The target is a transcription factor domain-containing protein from Sordariomycetes.

Target sequence: MAEYQLLAMPSFLALLDAQYAASAAGPAGQPARWGLVNAVLATALRSKIAPGAEAELSVVANAFYRNAISVIQELILQQPSLLSIQALLAMAIFAKDIPDTQAYYMLSTNASRQVESFDISSSTTDPVDFQRYKQVYQIAYMFSADATQRLKNRPMGNNEGGSGGHGV

Starting minibinder: SSDDEDEELLKRLYELFKEAEDIQERITKLVANMRRNGATPESERELAELIRDLVEVKRKIAKVILKLNR

Predicted starting complex, target first:
């Protein structure tokens, strides 16, 4: 979260408080906020689980991630917003760390497409909002390029491993 | 040490997660009973209290997670 400068901690705390004041169990009509809050909590928790430590805490981190991705369809079908782009990128961070290369690719490229179609100049004239948008745009571009490269590098089909025909 | 502090936070997080699961199960059972036998002012009040308790537990979970990422 902070390492990628996707969202400042005070802004995240405000979103968290607003989400849980409205509902702790569902989006409450705010799918981008729900997605972002749950994805950030999933990533934060996973970063602290030592390998082989608490299996149940891994289940909790995955539960936060499942909550987040449950709104992907709404985020893709609704008009882009800065918050929806941030939510998709937060989900992509978790997918990258699993790793789940296909999910990382789909989340990153959809966020990039939303960034390209989002008209920041019609949304605000505040220089702070423009700086945040630039940071989010740079992250979306970097993730999309990285995810595309990782997908290209995946082994193909049933000829992996045992054949030896390609590498020999 | 910070490793000991993280271990305590993880133990607390595990306990909070179990508490949230318990509250969720109680909500599920209460809602099922209300659908079968009808809602009353008393059962609606109990449901509101359980939902409030769940929100509070989930806020504590989030705070512990953020402390782990200090």
């Amino acid at each position: 979260m902070a390492e990628y400068q996707l969202l400042a901690m005070p802004s995240f705390l405000a979103l968290l408080d607003a989400q849980y004041a409205a509902s702790a169990a569902g989006p409450a009509g705010q799918p981008a906020r729900w997605g972002l809050v749950n994805a950030v909590l999933a990533t934060a928790l996973r970063s602290k689980i030592a390998p082989g430590a608490e299996a149940e805490l891994s289940v909790v981190a995955n539960a936060f991630y499942r909550n987040a991705i449950s709104v992907i369809q709404e985020l893709i079908l609704q008009q882009p917003s800065l918050l929806s782009i941030q939510a998709l990128l937060a989900m992509a961070i978790f997918a990258k760390d699993i790793p789940d290369t296909q999910a990382y690719y789909m989340l990153s490229t959809n966020a990039s497409r939303q960034v390209e179609s989002f008209d920041i100049s019609s949304s605000t004239t505040d220089p702070v909002d423009f700086q945040r948008y630039k940071q989010v745009y740079q992250i979306a571009y970097m993730f999309s390029a990285d995810a595309t490269q990782r997908l290209k590098n995946r082994p193909m089909g049933n000829n992996e491993g045992g054949s030896g025909g390609h590498g020999v | 040490s910070s490793d000991d502090e993280d271990e305590e936070l993880l133990k607390r997080l595990y306990e909070l997660f179990k508490e949230a699961e318990d509250i969720q199960e109680r909500i599920t059972k209460l809602v099922a009973n209300m659908r079968r036998n009808g809602a009353t002012p008393e059962s609606e009040r109990e449901l509101a209290e359980l939902i409030r308790d769940l929100v509070e537990v989930k806020r504590k979970i989030a705070k512990v997670i953020l402390k782990l990422n200090r």

All structures and outcomes here come from computer prediction, and none from measurement.

The first variant combines L10V in the binder's first helix with R59Y and I65T in its second, and it is inferior to the starting design by the score. Neither design is placed on the target with confidence, so no contact can explain the difference. The start remains the running best.

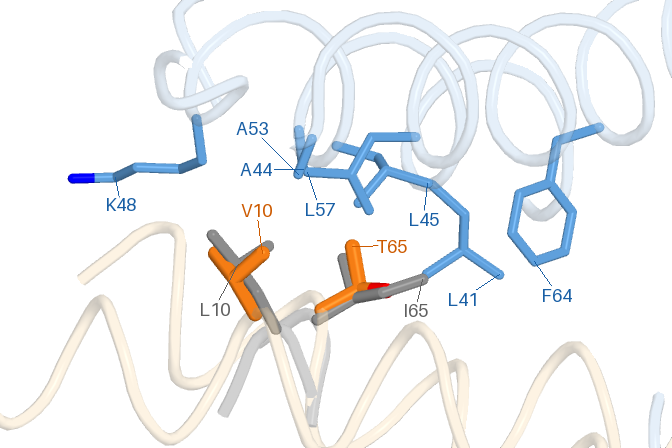
Binder edits I65T and L10V near target L41, L45, K48 and L57, with old side chains in gray, new ones in orange and target residues in blue. The close-ups each come from a single predicted structure, whose polar contacts are dashed; the description keeps to bonds found in a majority of the models.

K18Y, R59I and I65A together are predicted to diminish binding. Two positive charges go and an isoleucine shrinks, but with the binding mode still uncertain, the loss cannot be traced to any one edit.

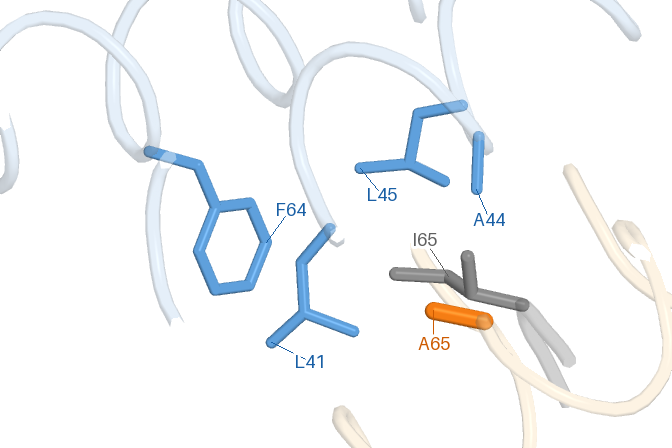
Binder edit I65A beside target L41, A44, L45 and F64.

With L13F, K18W and I65V, the binder is less likely to bind, by the model. Adding two aromatic rings to the first helix while trimming the second produces no dependable interface.

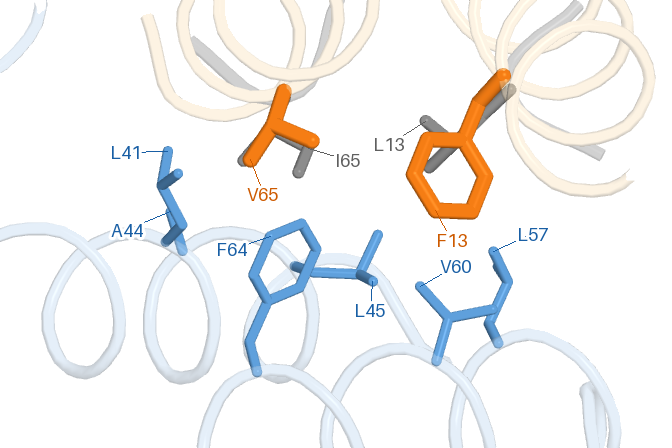
Binder edits I65V and L13F with target L41, L45, L57 and V60.

A variant carrying L13F, F17M, K58N and L68F is predicted to bind more weakly than the start. It rearranges hydrophobic bulk on both helices and removes a charge, yet its position on the target stays unresolved.

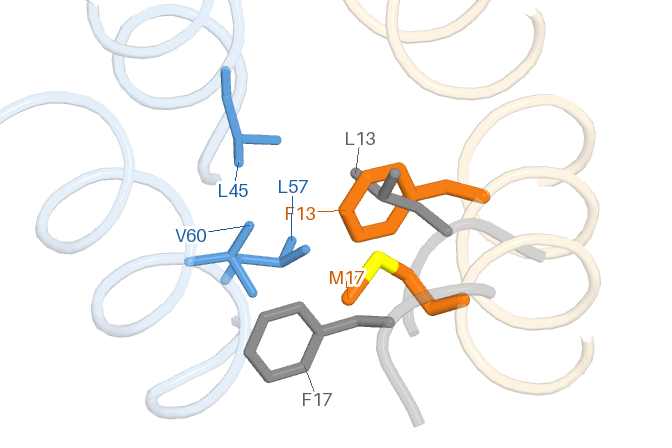
Binder edits L13F and F17M near target L45, L57 and V60.

L66I alone leaves the score about level. This second-helix swap changes the side chain's branching while preserving its size and hydrophobicity. No reliable placement emerges, and the edit is set aside.

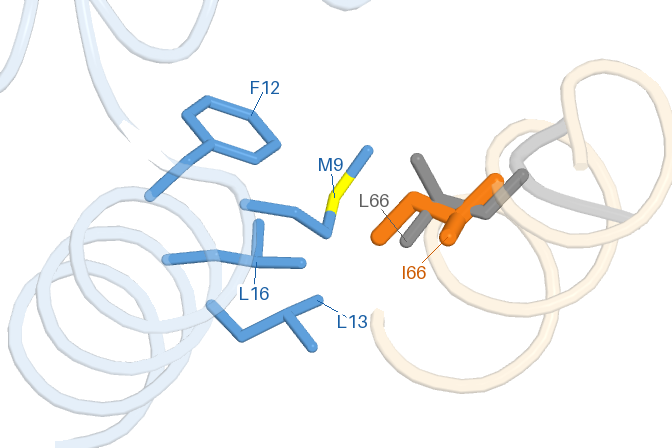
Binder edit L66I next to target M9, F12, L13 and L16.

The combination of L10A, F17M, R59Q and L68V is inferior by the score. Three hydrophobic side chains shrink and an arginine loses its charge, but again there are no trustworthy contacts to interpret.

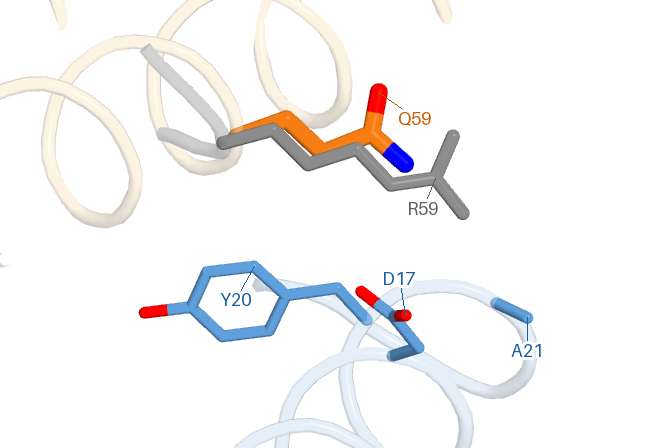
Binder edit R59Q with target D17, Y20 and A21.

V55A, K58M and K63R, all in the second helix, are predicted to boost binding. The binder now docks with confidence. Its M58 nestles against target Y20, A24 and F64, while A55 just grazes Y20 and A24, and R63 finds no consistent partner.

Methionine is flexible like lysine but has no charge to bury, which plausibly suits this aromatic patch. The edits arrive together, so none can take sole credit, and all three enter the new running best.

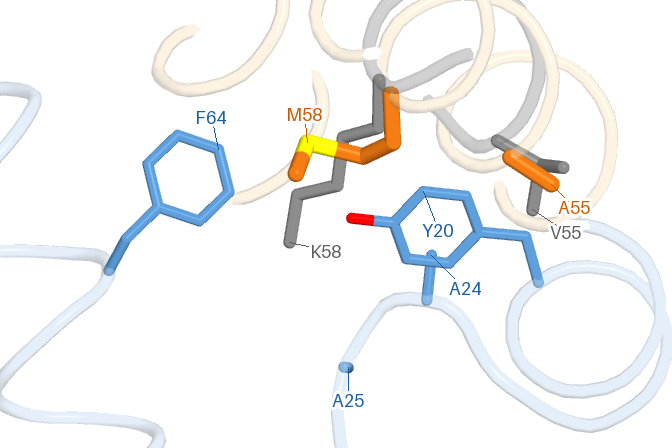
Binder edits K58M and V55A beside target Y20, A24 and F64.

Making L13M, F17M and Q24R in the first helix leaves the binder far less likely to bind, by the model. In the running best, binder L13 rests on target L45, F17 lies against V60 and A63, and Q24 brushes A25. The variant no longer has a reliable placement. Two floppy methionines may support the packing less well, though their effects cannot be separated from the arginine's.

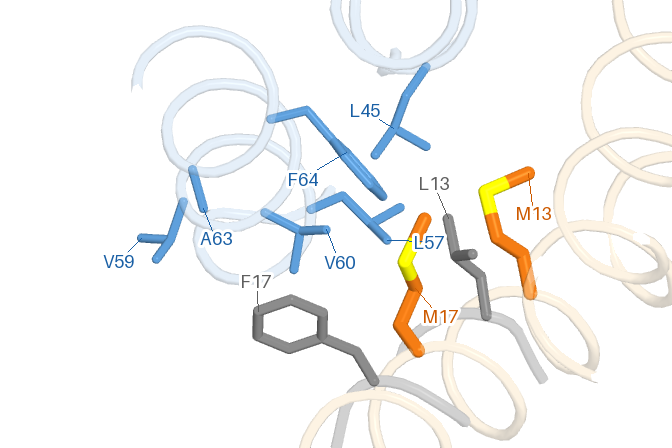
Binder edits F17M and L13M near target L45, V60 and A63.

On its own, I65A is predicted to diminish binding sharply. The binder's I65 sits among target L41, A44, L45 and F64, and with alanine there, confidence in the docking disappears. A lone methyl group probably cannot fill this hydrophobic hollow. Because nothing else changes, this is direct evidence that position 65 matters to the modelled interface.

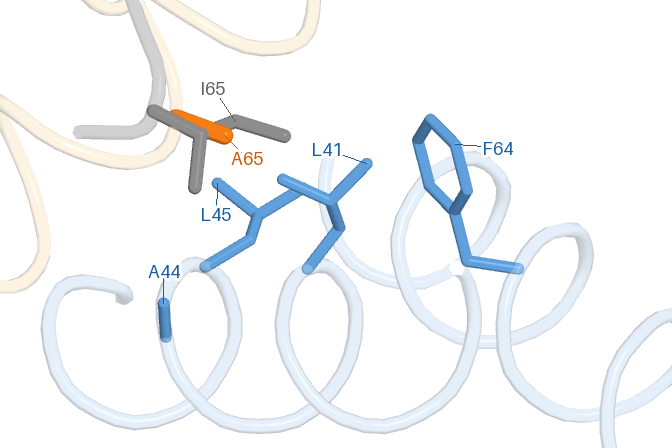
Binder edit I65A, laid onto the earlier design's pose, with target L41, A44, L45 and F64.

The pair R59L and R63E is far inferior by the score. Binder R59 forms a salt bridge with target D17 in the running best, whereas R63 has no stable contact. The variant cannot be docked confidently. Leucine cannot replace the bridge, and a glutamate one helical turn away may also repel the target's aspartate.

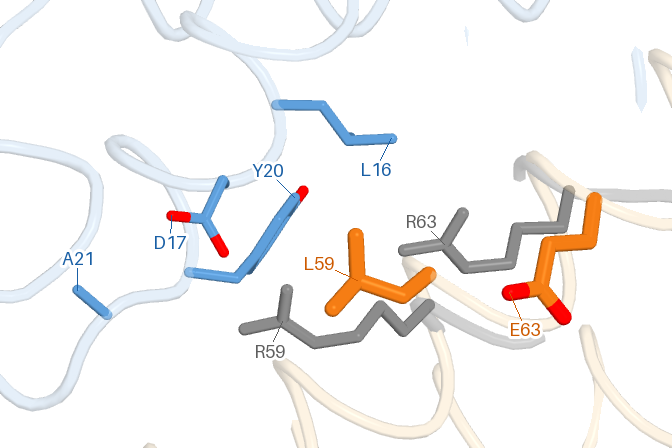
Binder edits R59L and R63E near target L16, D17 and Y20.

With L10F, F17L and R70Q, the binder is predicted to bind more tightly. The old L10 touches only target L57, while F10 reaches K48 too, perhaps because a broad ring can lie along the lysine's hydrocarbon stem. The smaller L17 keeps target V60 but gives up A63, and loop position 70 stays out of steady contact.

Elsewhere, binder Y14 gains target L57 and binder L66 gains L41. Binder L13 leaves L45, L54 leaves A24, and the R59 salt bridge to D17 is lost. The trade is favorable overall, and this variant becomes the running best.

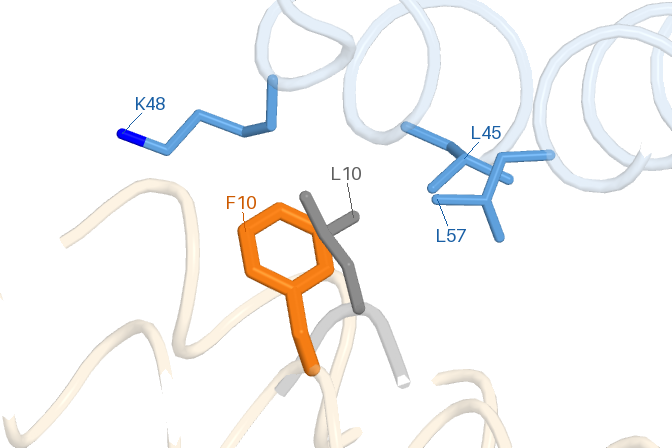
Binder edit L10F with target L45, K48 and L57.

A62G and K67A make the binder more likely to bind, by the model. Its A62 presses on target L16 and L41, which glycine only skims, and position 67 has no lasting contact either way. However, binder L66 now reaches target M9 and L13, and binder L54 returns to A24.

Glycine usually destabilizes a helix, but here dropping a methyl group may let the helix settle closer to the target. Both edits are carried forward.

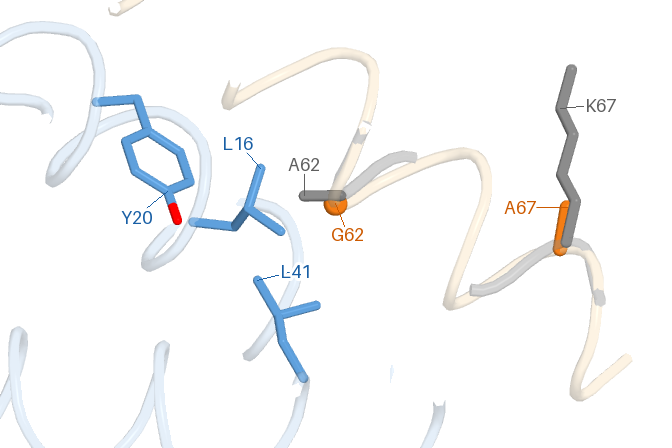
Binder edits A62G and K67A near target L16, Y20 and L41.

Y14F, R59Q and L68V are predicted to weaken binding greatly. Binder F14 retains the tyrosine's contacts with target E56 and L57, and V68 keeps the leucine's packing and backbone hydrogen bond to K48. R59, whose salt bridge to target D17 has re-formed in the running best, becomes a glutamine that still touches L16 and Y20 but trades that bridge for a hydrogen bond to D17's backbone.

Binder L66 also loses target L13, and binder N69 loses its hydrogen bonds to Y4 and A44. The missing charge pair and the loosened helix end could both contribute.

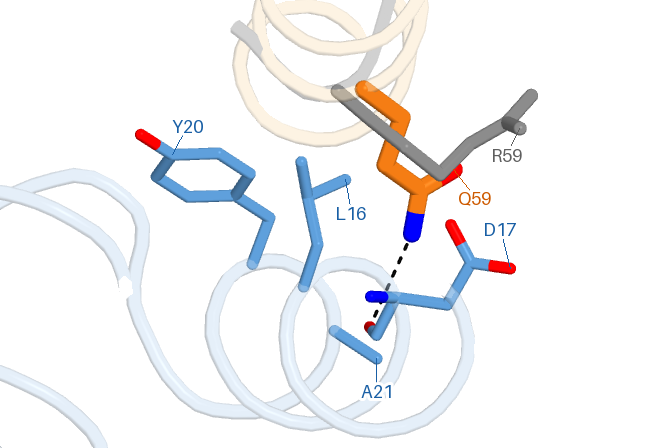
Binder edit R59Q beside target L16, D17 and Y20.

A variant with F10A and R63N is much less likely to bind, by the model. In the running best, binder F10 covers target K48 and L57, while R63 now leans on target L13 and forms a second salt bridge to D17. Removing both the ring and the charge leaves no dependable docking, and either loss might be responsible.

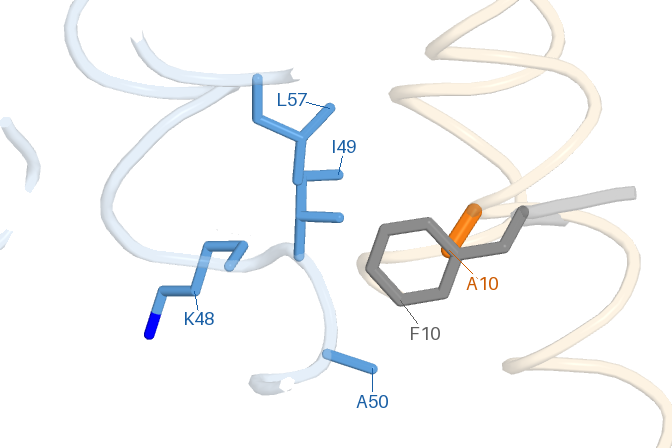
Binder edit F10A with target K48, I49 and L57.

The single edit Q24R is superior by the score and joins the running best. Neither side chain makes a steady contact with the target, and the only change noted is that binder N69 loses its backbone hydrogen bond to target Y4. The contacts do not explain this gain.

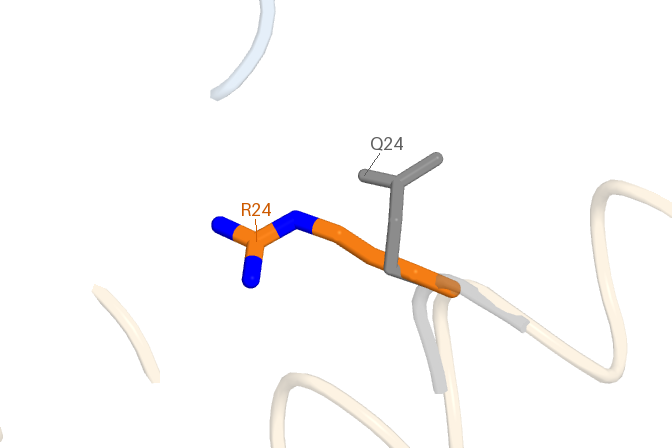
Binder edit Q24R, with no target residue close enough to be drawn.

Together, D6E, N33K, I51E and L66I are predicted to boost binding. Binder D6 only just reaches target K48, but glutamate, one carbon longer, makes a salt bridge with it. I66 occupies the same patch as the leucine, formed by target M9, F12, L13 and L41. Positions 33 and 51 have no regular partner before or after. The new charge pair is the most visible explanation, though it is not tested alone, and all four edits are kept.

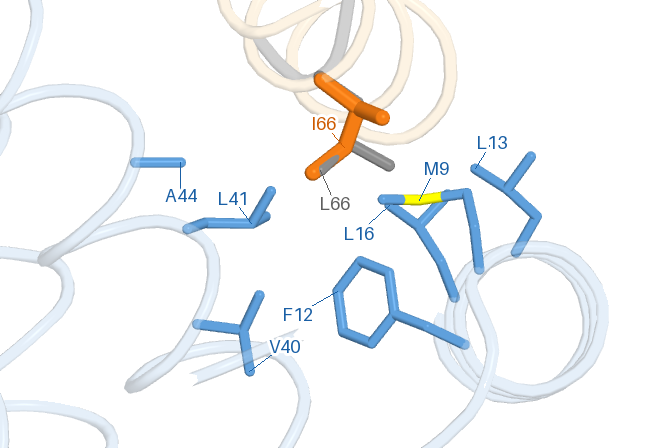
Binder edit L66I among target M9, F12, L13 and L41.

With E6L, F10L, L17D and I65V, the design is predicted to bind more weakly. Positions 6 and 10 both let go of target K48, although L10 holds on to L57. Binder D17 still touches target V60, setting a charge against a hydrophobic side chain, and V65 keeps L41, A44 and L45 but falls short of F64.

Binder L13 picks up target L45 and L57, and I61 picks up F64, while binder Y14, R59 and I66 each shed a contact. The new packing apparently does not make up for the losses.

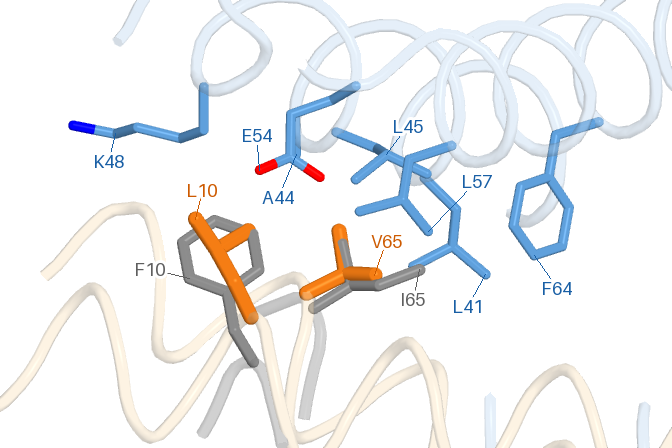
Binder edits I65V and F10L with target L41, L45, K48, L57 and F64.

The variant with L17I, I61Y and N69Q is inferior by the score. Binder I17 only skims target E56, L57 and V60, where leucine sits firmly on V60. Y61 lies against V60 and F64, going beyond the isoleucine's faint touch on F64.

Binder N69 hydrogen-bonds to target S47, to the backbone of A44 and, through its own backbone, once more to Y4. It also rests on A44 and K48. Glutamine keeps only the packing on A44, and binder R59 loses its bridge to target D17. The longer amide may simply overshoot the asparagine's partners.

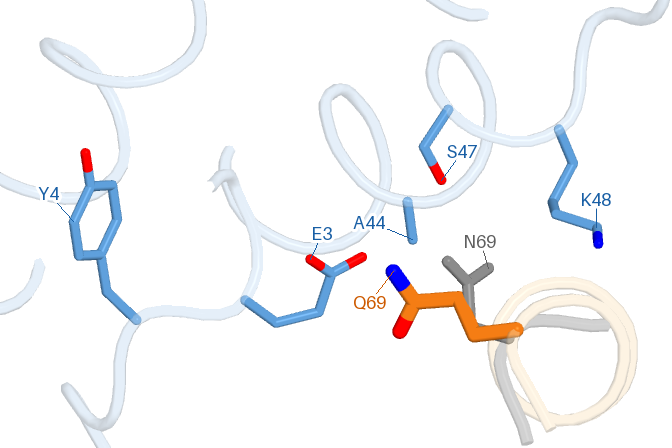
Binder edit N69Q near target Y4, A44, S47 and K48.

The overall best is therefore the design completed by D6E, N33K, I51E and L66I. It is far superior to the start by the score, and its predicted interface is confident.

Final minibinder: SSDDEEEELFKRLYELLKEAEDIRERITKLVAKMRRNGATPESERELAELERDLAEVMRKIGRVIIALNQ

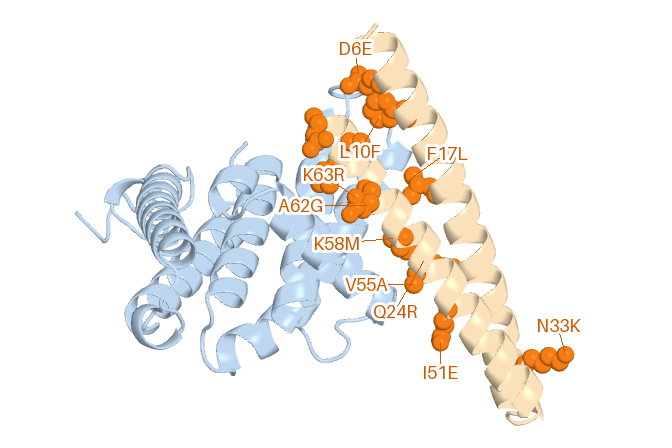
The whole final complex, with the target in pale blue, the binder in pale orange and side chains that differ from the start as orange spheres.

For this target, the predictions favor a second helix that lays hydrophobic side chains along the target's helices. The best-supported is binder I65, against target L41, A44, L45 and F64. It is flanked by M58 on target Y20, A24 and F64, by L54 on A24, and by I66 on M9, F12, L13 and L41, with a tiny residue at binder position 62. From the first helix, the model prefers aromatic F10 and Y14 around target L57, and a leucine at 17 against target V60.

Polar contacts complete the predicted interface. Binder R59 and R63 pair with target D17, binder E6 pairs with K48, the backbone of binder L68 also bonds to K48, and the short amide of N69 fits beside target A44 and S47.

The predictions argue most clearly against alanine at binder position 65. With less certainty, because these edits come in groups, they also disfavor shrinking F10, removing either arginine that faces target D17, putting a charge against target V60, and lengthening N69.